User: How does this antibody Fv sit on Protection of telomeres protein 1c (POT1C) from Arabidopsis thaliana?

Target: MAKKRDSPKLIKIKDAIKLINQEVSLIGIVLEQREPKQCRNNDWICTLRIIDDTYPSPGLTVNVYSRTLEQLPQIKNHDDMILFTRIKMQTFDSGKRVNAACSRWVSSFALFEGEDLILHADEDTSAVFVWDGTDAPPASILAK

Starting design: VH: QLQLQESGPGLVKPSETLSLTCTVSGGSISSSSYYWGWIRQPPGKGLEWIGEIYTSGSTYYNPSLKSRVTISVDTSKNQFSLKLSSVTAADTAVYYCARETTYDEWSHDYYFDYWGQGTLVTVSS VL: SYVLTQPPSVSVAPGQTARITCGGNNIGYKSVHWYQQPPGQAPVVVVYYDEDRPSGIPERFSGSNSGNTATLTISRVEAGDEAVYYCQVWDSYSDHYVFGGGTKLTVL

Co-folded model of the target and the binder:
């Protein structure tokens, strides 16, 4: 059975911040992870700040949501990489600030430690999104 | 520039209904991004949240006041209002209206980014 | 209702650091917002979501939150920082906002 999936096209953070109210897919280095919080509806949030070569400062804030605390990304190192798929770009503070939301319905993420996961970006083997392995990312992602 | 202004009688007799209106200028109360809230502060005491309303009319009220509180919105006048029934001297306070905003609507975590100047309401015979 | 406990007052000398605490059971799992109320004025938010500052709030205002204590820190305190400071959380058990009792900051 062929795996048929819409592999998201990765874009750079500098371009993502212009695509308000749109879903984007991107990869970045995690500079900061804030303490997890319980939301008013009892979901969990953690807030990450990520960068790439096009947007090293101030970085993009990504709010990641899950049903349980254990399903939040478990960042181990300052320079871990994260791939986000179909996160929603949005504004707040009367349009003065931009962030992104990684919802638990349409979005996903995959963490990479050190030299890291082999990504199958053209397949919907979503298991790789939560892959904590050490295989390096595909060269096409690294060149971005 | 967003501004909020409370208006209404400064003196209310015991057992009557306290009624205040908040007029919003420099922004729209119809925005789906905000809640609109009432907070009070008895003289020399701390802040107490009364309740909030969303543009659709959905409300949340402080459980200690819920039986006596009604908050409503009038989008045609860009206003929202507070009614507090059966008042006593304990309801004497400065009443503030405020806008509630969030850093992410998915969090459902709101805070008060703009406040009115407050209006003192005294409950006295 | 969820209880937030703040000290009634804190005194610091100008130029020093003030730390205002907000105690609550497992408050580290809650988002904490902080409001400054100068004498005779309406409150203004100085920190939201534990540690974020609205535009226009100086970097001297910072926040932290872990375990059972959230803290508002004001470095290089100025006379203009004299105010009452309130913490605030959502009480998810009773579905309402709760304010702390307030802390009066005095700058000596």
């Amino acid at each position: 059975m062929a795996k048929k999936r819409d592999s998201p096209k990765l874009i750079k953070i500098k371009d993502a911040i212009k695509l308000i109210n749109q879903e984007v897919s991107l990869i970045g280095i995690v500079l900061e992870q804030r303490e997890p919080k319980q939301c008013r509806n009892n979901d969990w949030i953690c807030t990450l700040r990520i960068i790439d070569d096009t947007y090293p400062s101030p970085g993009l804030t990504v709010n990641v949501y899950s049903r349980t605390l254990e399903q939040l990304p478990q960042i181990k190192n300052h320079d871990d990489m994260i791939l986000f798929t179909r996160i929603k770009m949005q504004t707040f503070d009367s349009g003065k600030r931009v962030n992104a939301a990684c919802s638990r319905w349409v979005s996903s993420f995959a963490l990479f430690e050190g030299e890291d996961l082999i990504l199958h970006a053209d397949e919907d083997t979503s298991a790789v999104f939560v892959w904590d392995g050490t295989d390096a990312p595909p060269a096409s992602i690294l060149a971005k | 520039q967003l501004q909020l202004q409370e208006s209404g009688p400064g003196l209310v007799k015991p057992s009557e209904t306290l009624s205040l209106t908040c007029t919003v200028s420099g922004g729209s109360i119809s925005s789906s991004s905000y809640y609109w809230g009432w907070i009070r502060q008895p003289p020399g005491k701390g802040l107490e949240w009364i309740g909030e309303i969303y543009t659709s009319g959905s409300t949340y009220y402080n459980p200690s006041l819920k039986s006596r509180v009604t908050i409503s919105v009038d989008t045609s006048k860009n206003q929202f209002s507070l009614k507090l029934s059966s008042v006593t001297a304990a309801d004497t306070a400065v009443y503030y209206c405020a806008r509630e905003t969030t850093y992410d609507e998915w969090s459902h975590d709101y805070y008060f980014d703009y406040w009115g100047q407050g209006t003192l309401v005294t409950v006295s015979s | 209702s969820y209880v937030l406990t703040q000290p009634p007052s804190v005194s610091v000398a100008p130029g020093q650091t003030a730390r205002i605490t907000c105690g609550g059971n497992n408050i580290g799992y809650k988002s904490v917002h902080w409001y400054q109320q100068p004498p005779g004025q309406a409150p203004v938010v100085v920190v939201y979501y534990d540690e974020d500052r609205p535009s226009g709030i100086p970097e001297r205002f910072s926040g932290s939150n872990s375990g059972n204590t959230a803290t508002l820190t004001i470095s290089r305190v100025e006379a203009g920082d004299e105010a009452v400071y309130y913490c605030q959380v959502w009480d998810s058990y009773s579905d309402h906002y709760v304010f702390g009792g307030g802390t009066k900051l005095t700058v000596l």

Advisor: All structures and outcomes here are computed predictions, untested by experiment. Numbering is sequential along each chain; H: and L: mark the binder's heavy and light chains, and target residues have no prefix.

CDR-H3 lays H:Y103 against F92, and H:D104 and H:W106 against Y65. Acidic side chains form salt bridges with basic ones: H:E52 with R40, L:D50 with K37, and L:E51 and L:D52 with R34.

User: What comes of E to Q at position H:52, Y to V at H:103 and S to Y at H:107?

Advisor: This trial ranks worse than the start. Neutral H:Q52 gives up its R40 salt bridge, and H:Y107 lacks the backbone hydrogen bond to Y65, although H:V103 still meets F92. Either loss could contribute.

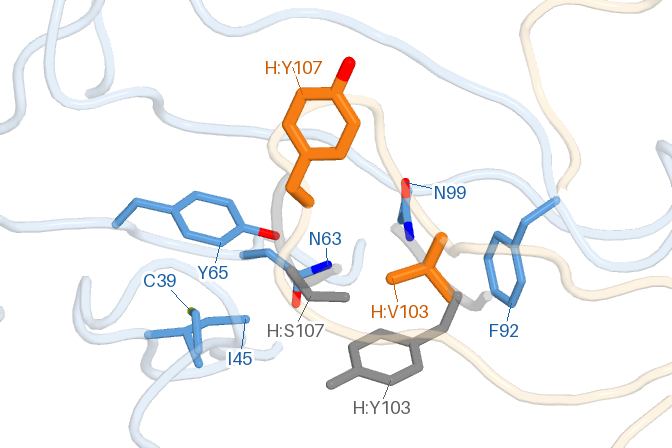
Y to V at H:103 and S to Y at H:107 near Y65 and F92, with old side chains gray, new ones orange and target residues blue. Each close-up shows one of several predicted models, with close polar atoms joined by dashes; a bond that most other predictions lack is treated as absent in the text.

User: And T to V at position H:102 with Y to S at L:93?

Advisor: The predicted effect is negative. H:102 loses a faint touch on F92, and L:93 has no lasting contact either way. The cost may be indirect, since H:D104 loses its hydrogen bond to Q90.

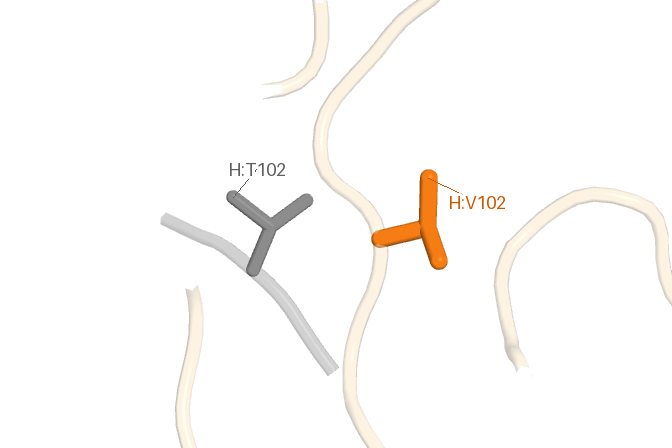
T to V at H:102, with the old binder overlaid on the new pose and no target residue near enough to draw.

User: What about D to L at position H:104 alone?

Advisor: It ranks about the same. Aspartate's hydrogen bonds to N63, Y65 and Q90 give way to leucine resting against I45 and N63 in a shifted pose. Nonpolar packing may offset the lost bonds.

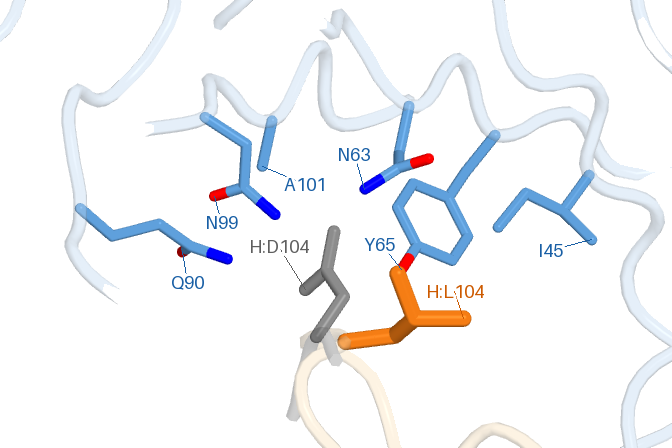
D to L at H:104 among I45, N63, Y65 and Q90.

User: How about H to Y at position L:33 and Y to S at L:93?

Advisor: Predicted binding is essentially unchanged, so the start remains the best design so far. Neither position engages the target consistently, before or after.

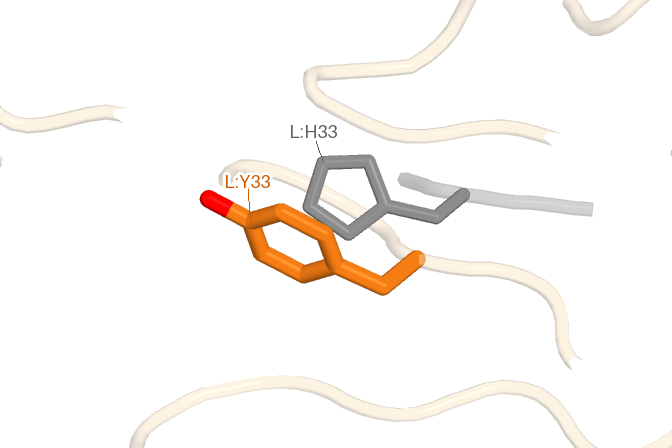
H to Y at L:33, with no target residue within drawing range.

User: What happens with T to R at position H:102, Y to W at H:111 and Y to S at L:93?

Advisor: The design ranks slightly better, and all three mutations carry forward. None of the new residues holds a target contact, so the cause is unclear. Elsewhere, R40 gains a salt bridge from H:E100 and a backbone hydrogen bond with H:H108, while H:D104 lets go of N63.

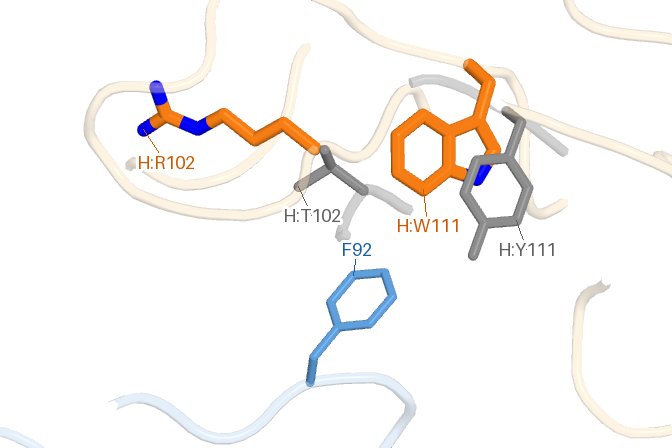
T to R at H:102 and Y to W at H:111, shown with F92.

User: And E to Y at position H:100, D to V at H:104, E to W at H:105 and S to E at L:31?

Advisor: By the model, this variant is far less likely to bind, and it is dropped. The salt bridges from H:E100 to R40 and H:E105 to K88 vanish, as does the hydrogen bond from H:D104 to Y65. Stripping these acids from CDR-H3 plausibly costs more than L:E31 recovers by leaning on K37.

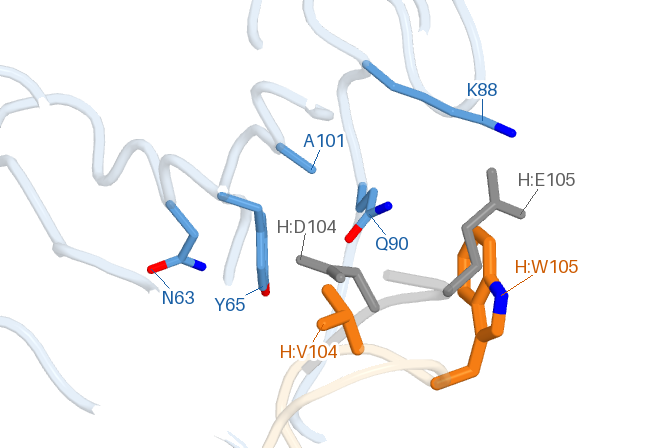
D to V at H:104 and E to W at H:105 near Y65, K88 and Q90.

User: What about R to T at position H:102, Y to F at H:103, H to G at H:108 and W to Y at H:111?

Advisor: Together they are predicted to boost binding, giving the best design so far. H:102 and H:111 revert to their starting residues. H:F103 keeps F92, adds I45 and N63, and hydrogen-bonds to N99 through its backbone. H:G108 gives up N41 but retains a backbone bond to R40. A ring without a hydroxyl may settle better beside nonpolar I45, though the trial doesn't isolate that mutation.

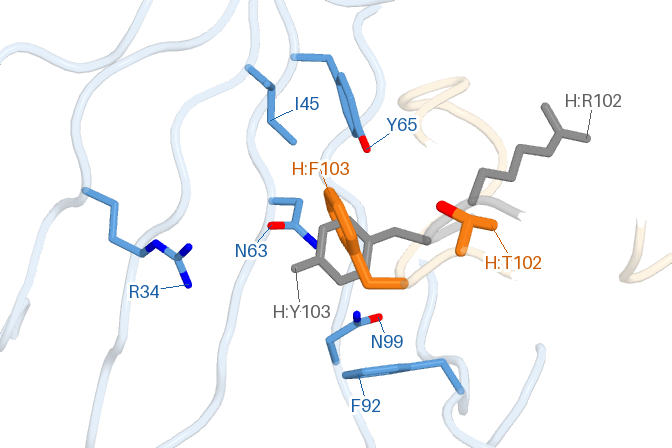
Y to F at H:103 and R to T at H:102, with I45, N63, F92 and N99.

User: How do G to D at position H:27, T to H at H:55 and W to Y at H:106 fare?

Advisor: The predicted effect is slightly positive, and all three are kept. H:27 and H:55 form no stable contacts, while the smaller ring at H:106 keeps Y65 and loses W105. These contacts don't explain the gain.

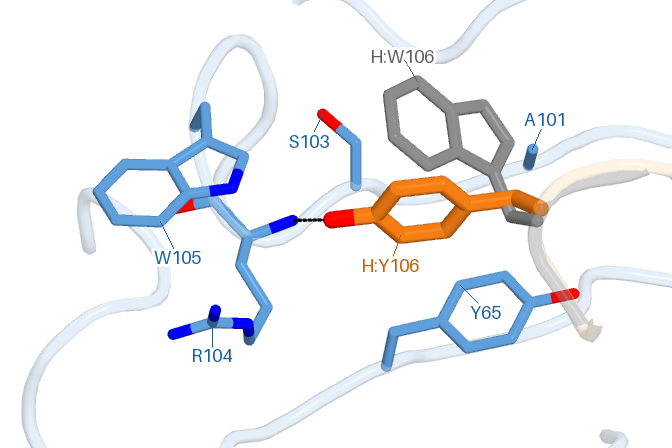
W to Y at H:106 beside Y65 and W105.

User: And Y to F at position H:106 with Y to W at H:111?

Advisor: The ranking hardly moves, so neither is kept. H:F106 stays against Y65 and adds A101 and S103, suggesting the hydroxyl is dispensable. H:111 remains without a regular target partner.

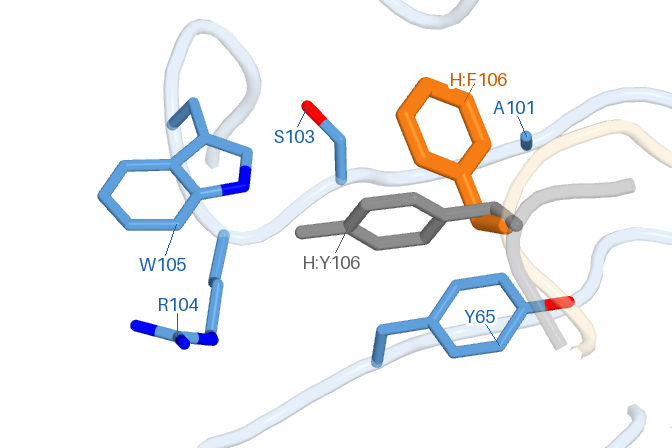
Y to F at H:106 near Y65, A101 and S103.

User: What about S to A at position H:107 with Y to W at H:111?

Advisor: This pair makes the design more likely to bind, by the model, and both carry forward. Where serine met Y65, alanine also reaches C39, whose fairly nonpolar side chain may suit a methyl group. H:W111 has no persistent contact but could act indirectly, as neighboring H:Y110 now lies against R40.

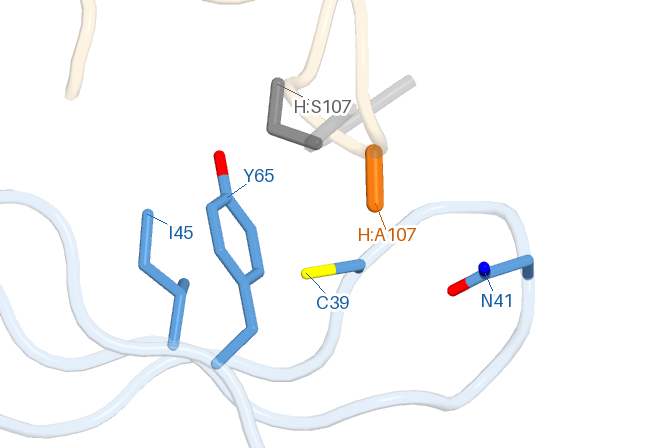
S to A at H:107 beside C39 and Y65.

User: What follows from Y to V at position H:106 and D to E at L:52?

Advisor: They are predicted to diminish binding. Valine loses the ring's contacts with Y65, S103 and W105, whereas L:E52 preserves the R34 salt bridge. The missing ring is therefore the likelier cause.

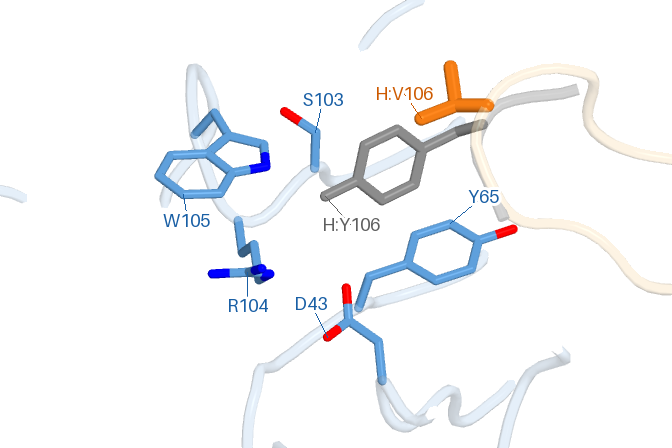
Y to V at H:106, with Y65, S103 and W105.

User: And A to S at position H:107 with D to E at H:109?

Advisor: That ranks slightly worse. Serine keeps Y65 but loses C39, while H:109 goes from grazing R40 to lying against C39 and I45. A charge on that nonpolar patch may be unfavorable, but either mutation could be responsible.

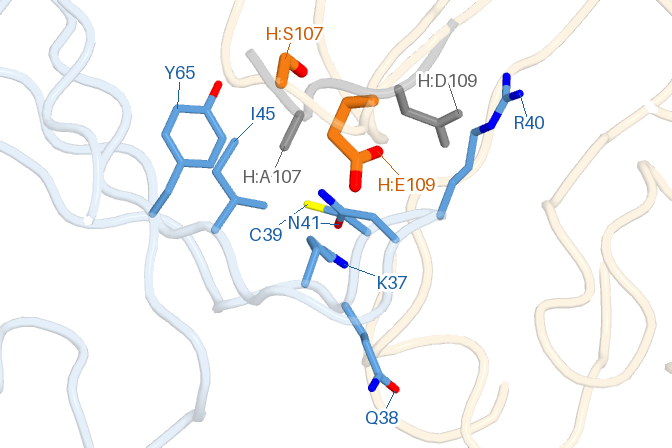
A to S at H:107 and D to E at H:109 near C39, R40, I45 and Y65.

User: What does A to T at position H:107 do alone?

Advisor: The predicted effect is neutral, so alanine stays. Threonine, which also carries a methyl group, preserves the C39 and Y65 contacts. Its added backbone hydrogen bond with R40 brings no evident net benefit.

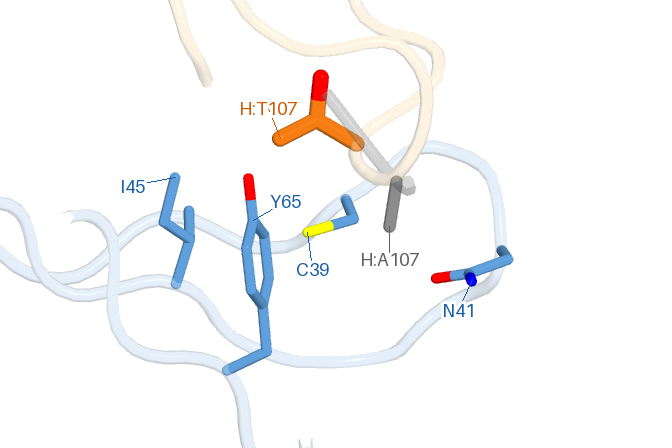
A to T at H:107 beside C39 and Y65.

User: How about Y to W at position H:106, A to S at H:107 and D to Y at H:109?

Advisor: This ranks worse than the best design so far. H:W106 keeps tyrosine's partners and extends to P137 and I141. H:S107 loses C39 but gains backbone hydrogen bonds, and H:109, formerly just brushing R40, reaches K37, Q38 and C39. H:Y110 leaves R40. The losses may outweigh the additions, but the contacts give no clear answer.

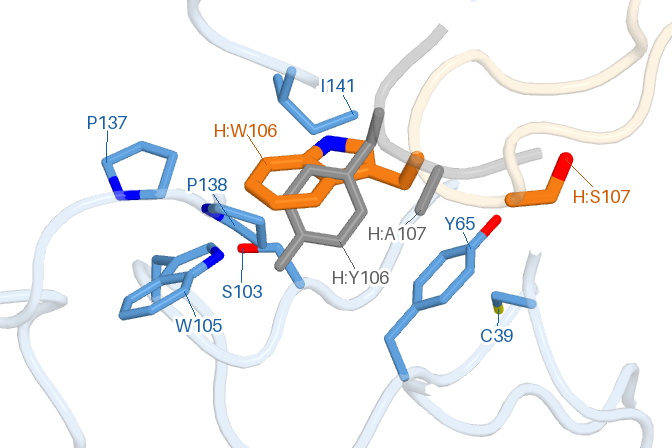
Y to W at H:106 and A to S at H:107 near Y65, W105, P137 and I141, with the old binder overlaid on the new pose.

User: Which design is best overall?

Advisor: It is the one from the trial pairing alanine at H:107 with tryptophan at H:111: VH: QLQLQESGPGLVKPSETLSLTCTVSGDSISSSSYYWGWIRQPPGKGLEWIGEIYHSGSTYYNPSLKSRVTISVDTSKNQFSLKLSSVTAADTAVYYCARETTFDEYAGDYWFDYWGQGTLVTVSS VL: SYVLTQPPSVSVAPGQTARITCGGNNIGYKSVHWYQQPPGQAPVVVVYYDEDRPSGIPERFSGSNSGNTATLTISRVEAGDEAVYYCQVWDSSSDHYVFGGGTKLTVL

It ranks far better than the start, with a confidently predicted interface. Its new residues are H:D27, H:H55, H:F103, H:Y106, H:A107, H:G108, H:W111 and L:S93.

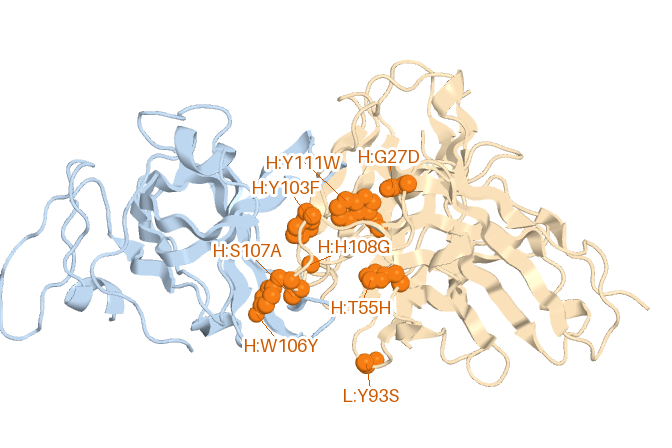
The whole final complex, with the target pale blue, the binder pale orange and side chains that differ from the start as orange spheres.

User: What does this target want from a binder?

Advisor: The predictions favor acids facing its basic residues: H:E52 at R40, L:D50 at K37, and L:E51 and L:D52 at R34. Light-chain aromatics support them, including L:Y29 on W44, L:Y49 on R34 and L:W90 on R40, though no trial varies these rings.

In CDR-H3, they favor phenylalanine at H:103 against I45 and F92, an aromatic ring at H:106 against Y65, and alanine or threonine at H:107 beside C39. H:104 accepts either hydrogen-bonding aspartate or, with a shifted pose, leucine.

They disfavor removing several CDR-H3 acids together, neutralizing H:52, and placing valine at H:106 or tyrosine at H:107. Larger residues at H:109 also accompany worse rankings despite added contacts. Each of these cautions comes from combined mutations, so individual blame remains an inference.